User: The target is a bacterial 2-oxoglutarate-dependent ethylene/succinate-forming enzyme: MPISDRHDPVPAADPYRWAAARLQGGRLAFDRPDGFARALADGFFFVQAPAGLSLDPGDAFARGFYRPRAQGATADPYCGYAGWTEDRLAPREGYFLRKADQVEQFFLESRFWERVFPPALTGQAAAMRGFALDILRAVLAGIDLPPDLWERATGGCLSGRGVYHLTFNHFRPRIRARGLNIHKDSGWVTVLRSIEPGLEVLRDGVWLPITPRPGWFIVNFGCAIEILTRDTATPVAAVAHRVVEQRPRADGGPDRFSYALFVDSSLDAAVSDGLYRYDPAAGLVLATRFEDFLDRILHDTYEEDTHGLYEM

The starting design is a 70-residue minibinder: MDFFAALLPEQYEEFERNFKKEARKEYKKVDKEFKEAGITDKEAKRAAFKARLRVLFADSMREFPRKQAQ

Computed backbone of the complex, before any changes:
Amino acid sequence: MPISDRHDPVPAADPYRWAAARLQGGRLAFDRPDGFARALADGFFFVQAPAGLSLDPGDAFARGFYRPRAQGATADPYCGYAGWTEDRLAPREGYFLRKADQVEQFFLESRFWERVFPPALTGQAAAMRGFALDILRAVLAGIDLPPDLWERATGGCLSGRGVYHLTFNHFRPRIRARGLNIHKDSGWVTVLRSIEPGLEVLRDGVWLPITPRPGWFIVNFGCAIEILTRDTATPVAAVAHRVVEQRPRADGGPDRFSYALFVDSSLDAAVSDGLYRYDPAAGLVLATRFEDFLDRILHDTYEEDTHGLYEM
Amino acid sequence: MDFFAALLPEQYEEFERNFKKEARKEYKKVDKEFKEAGITDKEAKRAAFKARLRVLFADSMREFPRKQAQ
């Protein structure tokens, strides 16, 4: 046997071998014939990061996030996040401290990136958004959803009219709680940068780890694409996930962080009129109409006011 | 609408209840503005209120789903 182990470092063994893809020519290329269907059914898989994409800006921003202001405030204006809270930005944008788990977050929509992020990080965020949208296009192509339906099906996110967040999570290991509570993502696709283990995915009733791989993003799907694809030959699963409790590191290394690019539908009703289901026989079928919700609220509010007035 | 897909039934009911409360506040503002301007056109008031609901909904979506999806 020749020397065969020289450049294949194996990640810490996961009990389940997650699918892994490269984005090539608008398609997700897998090593195994069933890789595409497995990735979509698992709801989580690896995609090789684009050549030349630096993650240094995001990693540096993440490390500044959890440093006490006194330790780093003198040299880096973003250390401690410089008071970028919702009061300065918009409701639910910027820094948040979660009470129910170990996470503190920096949650920033793309319309704020140039104002808040260092230029290199804005560039990385835009590249990650483009990559996420290319993955979404590759999934839609791989399930044979007709391209002329994509814009309506995905609520405008493919044309740049969606909602895009880059969100940073710092895990506070001295808080005795779960790392990140169980949840599903709501939108289309999430592209996750993570270095340390701790993410677990609920698969067939069992919590399974998915361990970060250098050079690869962890990618997962949200409930909007699950609804869209439920009746197709290759349904996409929006799978519950969590992060286990983090402990202070024995080696004195930095606390666990992660950051992810989230892709969601437009909030503009002229662009996104609801959530769709794709039926191969019937095409797009509107599963939830935004206008029906608004009309119900308007009717209830107007009728309550009028009804109460006349009863007086 | 993405966040409705991630909500449990009780979360949806809570969102709708809270949204109705905010919608009532917006209606009172629109009603007051129309009265102060001397405008009595009910269809114009209804259209103005619906426009406010669209803005309120967009703001609510940015707020609510991000907390639940994290």
């Amino acid at each position: 046997m020749p020397i065969s182990d020289r450049h294949d470092p194996v990640p810490a063994a996961d009990p389940y071998r997650w699918a892994a893809a490269r984005l090539q020519g608008g398609r997700l290329a897998f090593d195994r014939p069933d890789g595409f269907a497995r990735a979509l059914a698992d709801g989580f898989f690896f995609v090789q990061a684009p050549a030349g994409l630096s993650l240094d800006p995001g990693d540096a921003f993440a490390r500044g996030f959890y440093r006490p202001r006194a330790q780093g405030a003198t040299a880096d204006p973003y250390c401690g996040y410089a008071g970028w809270t919702e009061d300065r930005l918009a409701p639910r944008e910027g820094y948040f401290l979660r009470k129910a788990d170990q996470v503190e977050q920096f949650f920033l929509e793309s319309r704020f990136w140039e104002r808040v992020f260092p230029p290199a990080l804005t560039g990385q965020a835009a590249a990650m958004r483009g990559f996420a949208l290319d993955i979404l296009r590759a999934v839609l192509a791989g399930i044979d959803l007709p391209p002329d339906l994509w814009e309506r099906a995905t609520g405008g996110c493919l044309s740049g009219r969606g909602v895009y967040h880059l969100t940073f999570n710092h895990f506070r290991p001295r808080i005795r709680a779960r790392g990140l509570n169980i949840h599903k993502d709501s939108g289309w696709v999430t592209v996750l940068r993570s270095i340390e283990p701790g993410l677990e995915v609920l698969r067939d009733g069992v919590w399974l780890p998915i361990t970060p791989r250098p050079g690869w993003f962890i990618v997962n799907f949200g409930c909007a694409i699950e609804i869209l694809t439920r009746d197709t030959a290759t349904p996409v699963a929006a799978v519950a996930h969590r992060v286990v409790e983090q402990r202070p590191r024995a080696d004195g290394g930095p606390d666990r962080f992660s950051y992810a690019l989230f892709v969601d539908s437009s909030l503009d009703a002229a662009v996104s009129d609801g959530l769709y289901r794709y039926d191969p026989a019937a095409g797009l079928v509107l599963a939830t109409r935004f206008e029906d919700f608004l009309d119900r609220i308007l009717h209830d509010t107007y009728e309550e006011d009028t009804h109460g007035l006349y009863e007086m | 609408m993405d966040f409705f897909a991630a909500l449990l039934p009780e979360q949806y009911e809570e969102f709708e209840r809270n949204f109705k409360k905010e919608a009532r506040k917006e209606y009172k503002k629109v009603d007051k503005e129309f009265k102060e301007a001397g405008i009595t056109d009910k269809e114009a008031k209804r259209a103005a209120f619906k426009a406010r609901l669209r803005v309120l909904f967009a703001d609510s979506m940015r707020e609510f789903p991000r907390k639940q999806a994290q």

Where does it sit?

Expert: Every structure and outcome here is a computed prediction, with no experimental measurement behind it. The binder's second and third helices lie along a target helix carrying Phe290, Phe293, Leu294, Ile297 and Leu298, a hydrophobic strip with mostly acidic edges. Its first helix sits by target Ser186 and Cys223, while the end of its third reaches target Arg92, Phe107 and Glu109. Each design is compared with the reference, meaning the best so far.

User: Is complex formation favoured or disfavoured by Q70K?

Expert: Neither; predicted formation is about the same, so the starting design remains the reference. The binder's terminal Gln70 only grazes the target. Lysine settles among target Thr190, Leu192 and His241 and forms a salt bridge with Asp185. These added contacts don't explain the lack of gain.

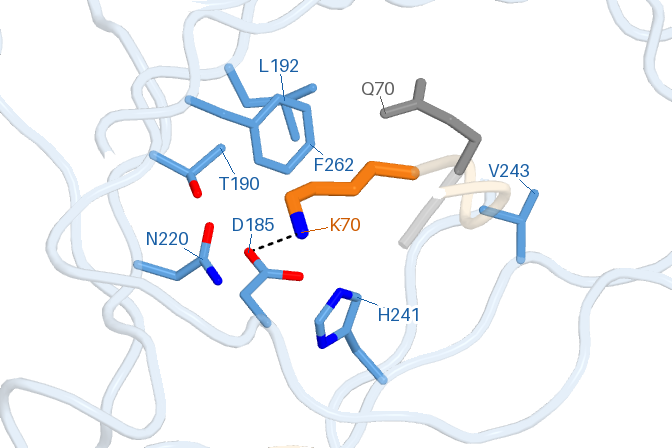
Q70K near target Asp185, Thr190 and His241, with the old binder overlaid on the new pose, the old side chain gray, the new one orange and target residues blue. In every panel, a dashed line is a polar contact in that particular model; the text follows the consensus of the predictions, so the two can differ.

User: Is the L53W variant a stronger binder than the reference?

Expert: No, it is predicted to be weaker. Leu53, in the binder's third helix, rests against target Ile297 and Leu298. The tryptophan variant has no reliable placement, possibly because its large ring crowds the closely packed helices.

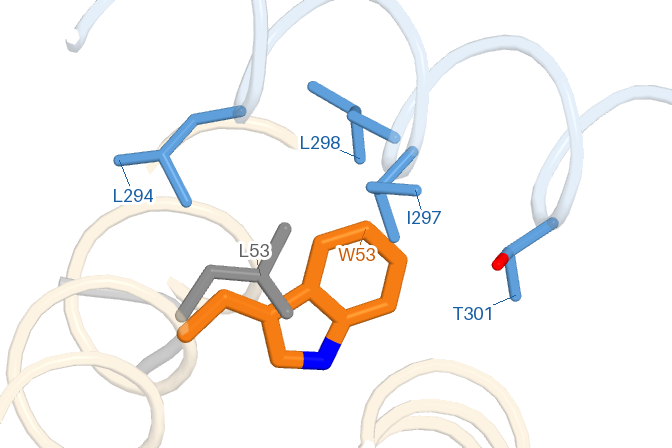
L53W beside target Leu294, Ile297, Leu298 and Thr301.

User: Would you expect R46H to help this binder engage the target?

Expert: No, predicted engagement seems unaffected, and the mutation is not kept. Arg46, in the binder's third helix, leans on target Leu298 without a salt bridge, so its charge may matter little. Where the histidine would sit is uncertain.

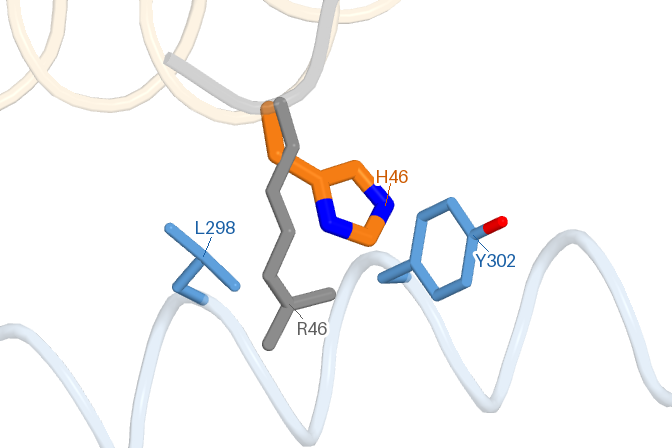
R46H overlaid on the earlier pose, near target Leu298 and Tyr302.

User: Is binding lost with R24K?

Expert: No, it's predicted to be preserved, and the reference stands. Arg24, in the binder's second helix, touches target Thr301 and pairs with Glu304. Lysine keeps the charge but hardly reaches either, suggesting that this salt bridge contributes little. A new contact between binder Ala69 and target Phe262 could also compensate.

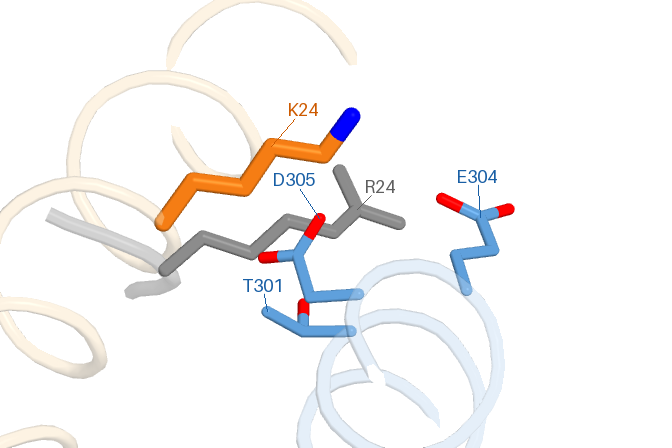
R24K beside target Thr301, Glu304 and Asp305.

User: Before I put F57A on the order sheet, does it hurt binding?

Expert: No, it's actually predicted to help, and this design becomes the reference. Phe57, in the binder's third helix, lies against target Phe290 and Phe293, whereas alanine just brushes Leu294. The binder shifts: its Phe3 gains target Ser186 and Leu275, and its Met1 trades target Gly274, Leu275 and Phe290 for Arg230. The benefit may come from that repositioning, since local packing is lost.

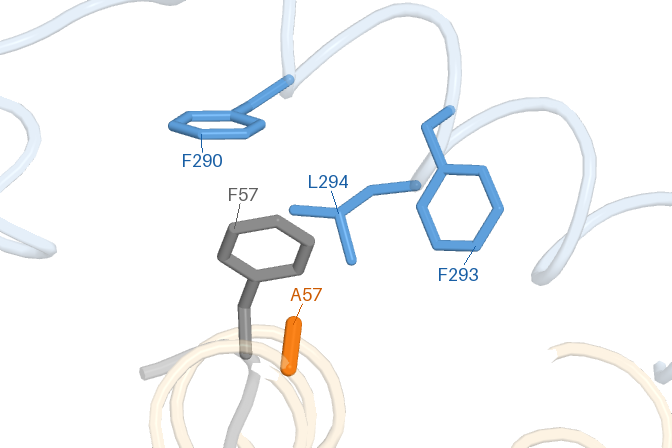
F57A facing target Phe290, Phe293 and Leu294.

User: With Ala57 in place, does A6S favour or disfavour the complex?

Expert: It disfavours it, according to the prediction. Ala6, in the binder's first helix, nestles against target Cys223 and Ile227, and its backbone hydrogen-bonds to Lys184. Serine cannot be placed with confidence; its hydroxyl may be costly to bury against those nonpolar side chains.

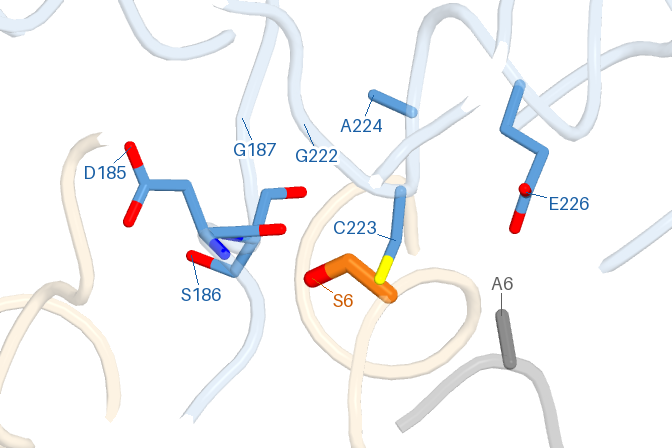
A6S overlaid on the earlier pose, near target Ser186, Gly187 and Cys223.

User: Does A69T make a stronger binder than the reference?

Expert: No, the two are computed to be about equivalent, so alanine stays. Ala69, in the binder's tail, touches target Asn169 and Leu180 and makes a backbone hydrogen bond to His183. Threonine only skims target His183 and Lys184. The binder also shifts and exchanges contacts at its N-terminus, perhaps offsetting the loss.

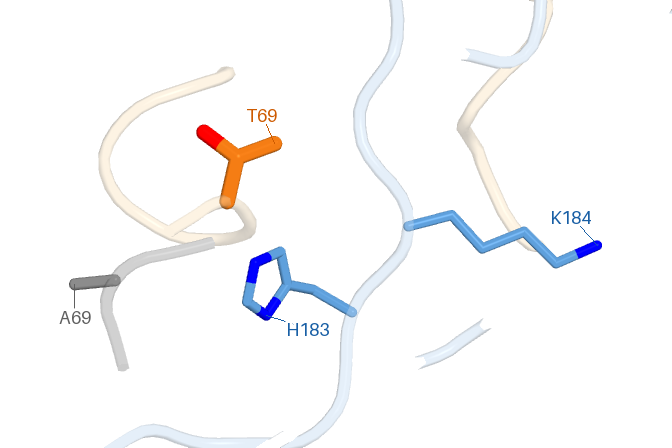
A69T near target His183 and Lys184, with the old binder overlaid on the new pose.

User: Would you expect F3I and K50I together to help engagement?

Expert: No, they are expected to hinder it severely. Binder Phe3, in the first helix, contacts target Ser186, Ile227, Leu275 and Thr288. Binder Lys50, in the third, pairs with target Asp295 and lies along Leu298. The isoleucines remove a broad ring and a complementary charge, and no dependable pose emerges. Either loss, or both, could be responsible.

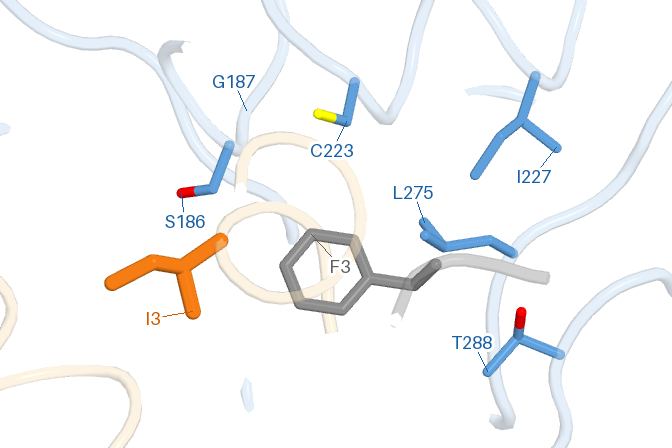
F3I overlaid on the earlier pose, among target Ser186, Ile227, Leu275 and Thr288.

User: Is binding lost with R66F?

Expert: Yes, predicted binding declines. Arg66, late in the binder's third helix, lies across target Phe96 and Phe107, with backbone hydrogen bonds to Arg98 and Gln105. Phenylalanine retains only a glancing touch on Arg98, and binder Met61 loses target Leu267. Despite the aromatic neighbours, a rigid ring seems to fit less well than flexible arginine.

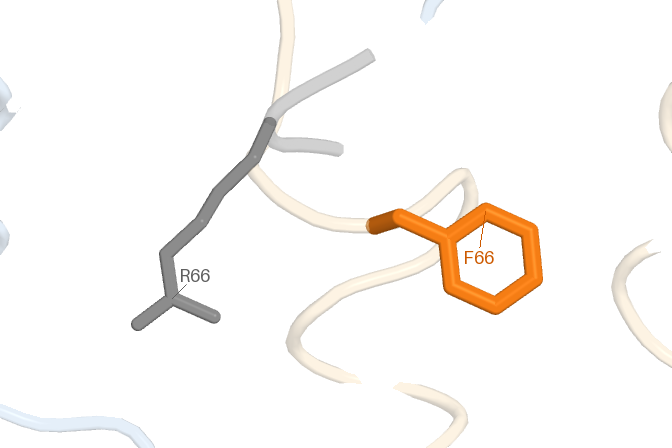
R66F, with the old binder overlaid on the new pose and no target residue near enough to draw.

User: Before I order F15W, does it hurt binding?

Expert: Yes, modelled binding suffers. Phe15, in the binder's second helix, meets target Phe293, and tryptophan does too. However, the binder moves, its Phe3 leaving target Ser186 and Leu275 while its Met1 and Asp2 gain contacts. Extra bulk may be responsible, but A69T causes a similar shift without penalty, so the contacts don't settle it.

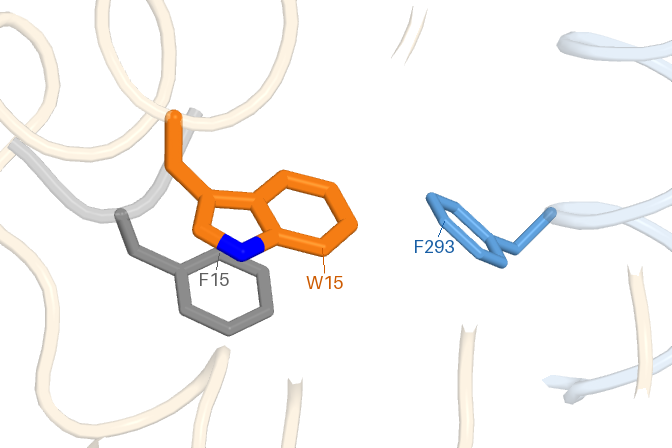
F15W beside target Phe293.

User: Is complex formation favoured or disfavoured by R62E?

Expert: Strongly disfavoured, in the prediction. Arg62, in the binder's third helix, forms a salt bridge with target Glu109 and rests on Leu267, though it also lies near the positive Arg111. Glutamate has no trustworthy placement. It probably turns attraction to Glu109 into repulsion, which Arg111 apparently cannot offset.

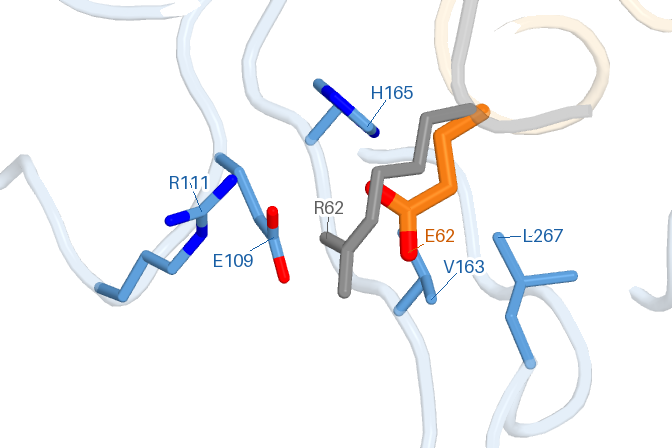
R62E overlaid on the earlier pose, near target Glu109, Arg111 and Leu267.

User: Is the R66V variant a stronger binder than the reference?

Expert: No, it is computed to be weaker, and its pose is uncertain. Valine is short and a poor helix former, and may not span target Phe96 and Phe107 as binder Arg66 does. Since phenylalanine also fares worse, hydrophobicity alone seems insufficient here.

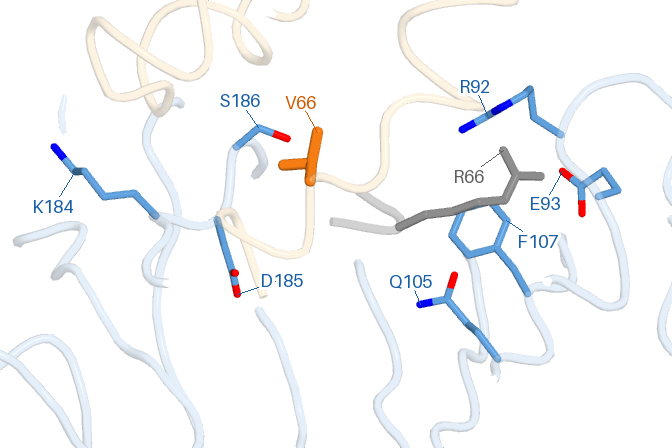
R66V overlaid on the earlier pose, near target Arg92, Gln105 and Phe107.

User: Would you expect A6S with E63D to help the binder engage?

Expert: No, the pair is predicted to hinder engagement. Binder Ala6 fits against target Cys223 and Ile227, while binder Glu63, in the third helix, pairs with target Arg92. Aspartate keeps that charge with less reach, but neither new residue is reliably placed. A6S is already unfavourable alone, so E63D cannot be blamed from this design.

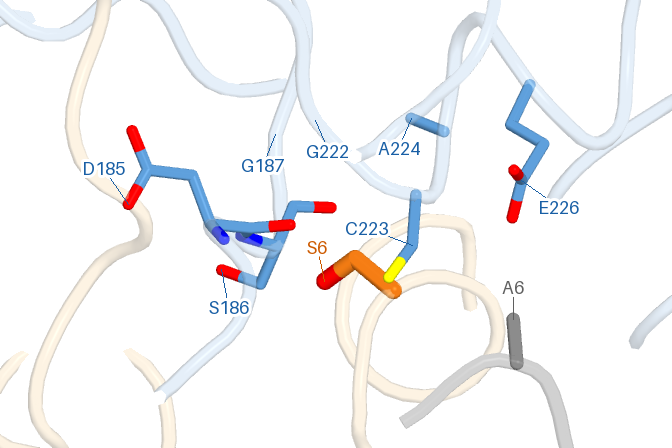
A6S from the double mutant, overlaid on the earlier pose near target Ser186 and Cys223.

User: Is binding lost with R62N?

Expert: Yes, it is expected to decline. Asparagine is neutral, so it cannot replace binder Arg62's salt bridge to target Glu109, and it offers less surface to Leu267. Its position is unresolved, but the trend suggests charge matters: removing the positive charge hurts, and reversing it hurts more.

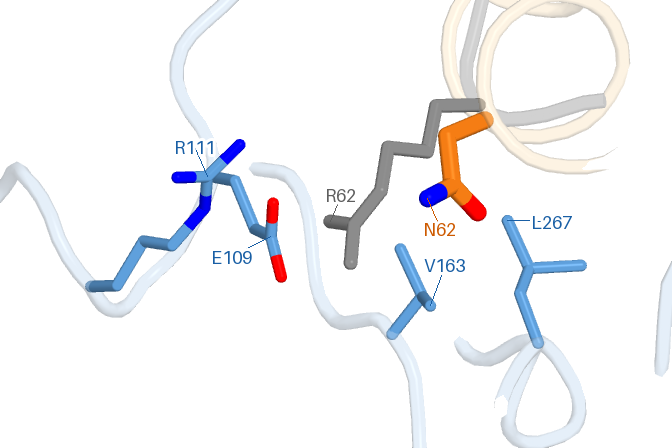
R62N overlaid on the earlier pose, near target Glu109, Val163 and Leu267.

User: Before P65Y goes on the order sheet, does it hurt binding?

Expert: No, it's predicted to help greatly, and it joins Ala57 in the new reference. Pro65, in the binder's third helix, contacts only target Phe107. Tyrosine keeps that contact and extends to Val163 and Asp264. Elsewhere, binder Met1 moves from target Arg230 to Phe293, binder Asp2 gains target Ala287, and binder Phe19 gains target Leu294. The ring probably fills unused space over the target's strands, and replacing proline may also steady the helix.

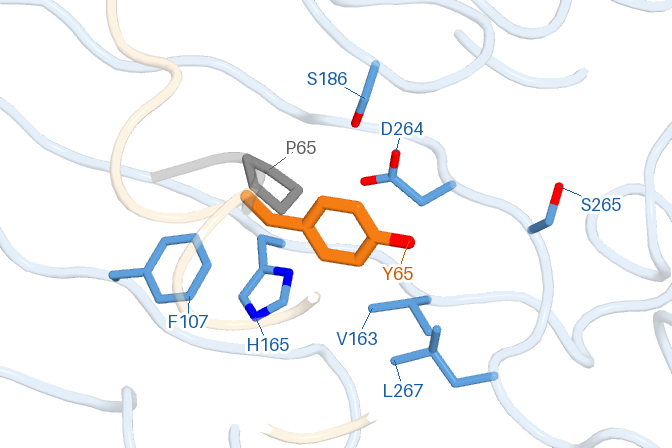
P65Y among target Phe107, Val163, His165 and Asp264.

User: Is complex formation favoured or disfavoured by A57F together with Q70K?

Expert: Favoured, by prediction, and both are carried into the reference. The restored binder Phe57 covers target Phe290, Phe293 and Leu294, where alanine scarcely reaches. In the outgoing reference, binder Gln70 already sits in a pocket, hydrogen-bonding to target Asp185, Asn220 and His241. Lysine brings a salt bridge to Asp185 and added packing against target Phe44, Thr190 and Asn220.

Neither mutation can take the credit alone. In the starting design, Q70K is about neutral and alanine beats phenylalanine at 57, so their effects appear to depend on each other or on binder Tyr65.

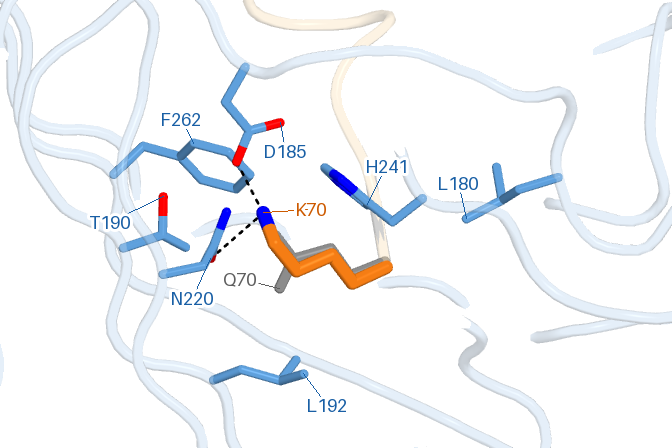
Q70K among target Asp185, Thr190, Leu192, Asn220 and His241.

User: Is the variant with F19I and A69T a stronger binder than this reference?

Expert: No, predicted binding is about equivalent, and neither is kept. Phe19, in the binder's second helix, spans target Phe293, Leu294 and Ile297; isoleucine holds only Phe293. Binder Thr69 keeps alanine's contacts with target Leu180 and His183 and adds a hydrogen bond to Asn169. Elsewhere, binder Phe3 gains target Ile227, while binder Arg62 loses a salt bridge to target Glu93. Gains and losses may cancel, or both mutations may matter little.

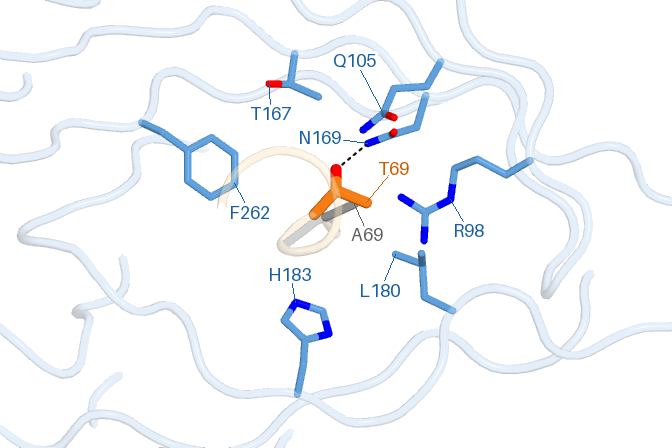
A69T beside target Asn169, Leu180 and His183.

User: Which design is best overall, and what does this target want?

Expert: The best carries P65Y and Q70K, with position 57 back at its original phenylalanine. It has a confidently modelled interface and is predicted to bind far better than the start.

Its sequence is: MDFFAALLPEQYEEFERNFKKEARKEYKKVDKEFKEAGITDKEAKRAAFKARLRVLFADSMREFYRKQAK

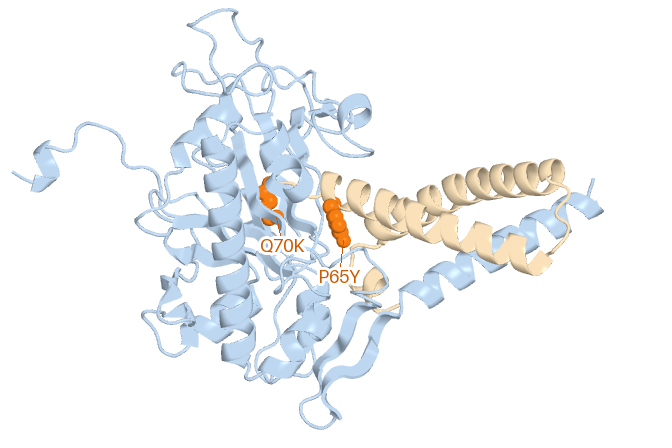
The whole final complex, with the target pale blue, the binder pale orange and the side chains changed by P65Y and Q70K as orange spheres.

The predictions favour a binder that covers the target's hydrophobic helix and reaches onto its strands. Binder Phe15, Phe19, Leu53 and Phe57 cover the stretch from target Phe290 to Leu298, although the best size at 57 seems to depend on the rest of the design. In the binder's first helix, small, nonpolar Ala6 suits target Cys223 and Ile227.

Over the strands, the clearest gain is tyrosine at binder position 65, against target Phe107, Val163 and Asp264. The predictions also favour arginine at 62, facing target Glu109, and at 66, across target Phe96 and Phe107. Binder Lys70 complements target Asp185, though it shows no benefit by itself. Binder positions 24, 46 and 69 tolerate the replacements tried.

The changes to avoid in the binder are tryptophan at 15 or 53, serine at 6, loss or reversal of the charge at 62, phenylalanine or valine at 66, and replacing Phe3 and Lys50 together with isoleucine.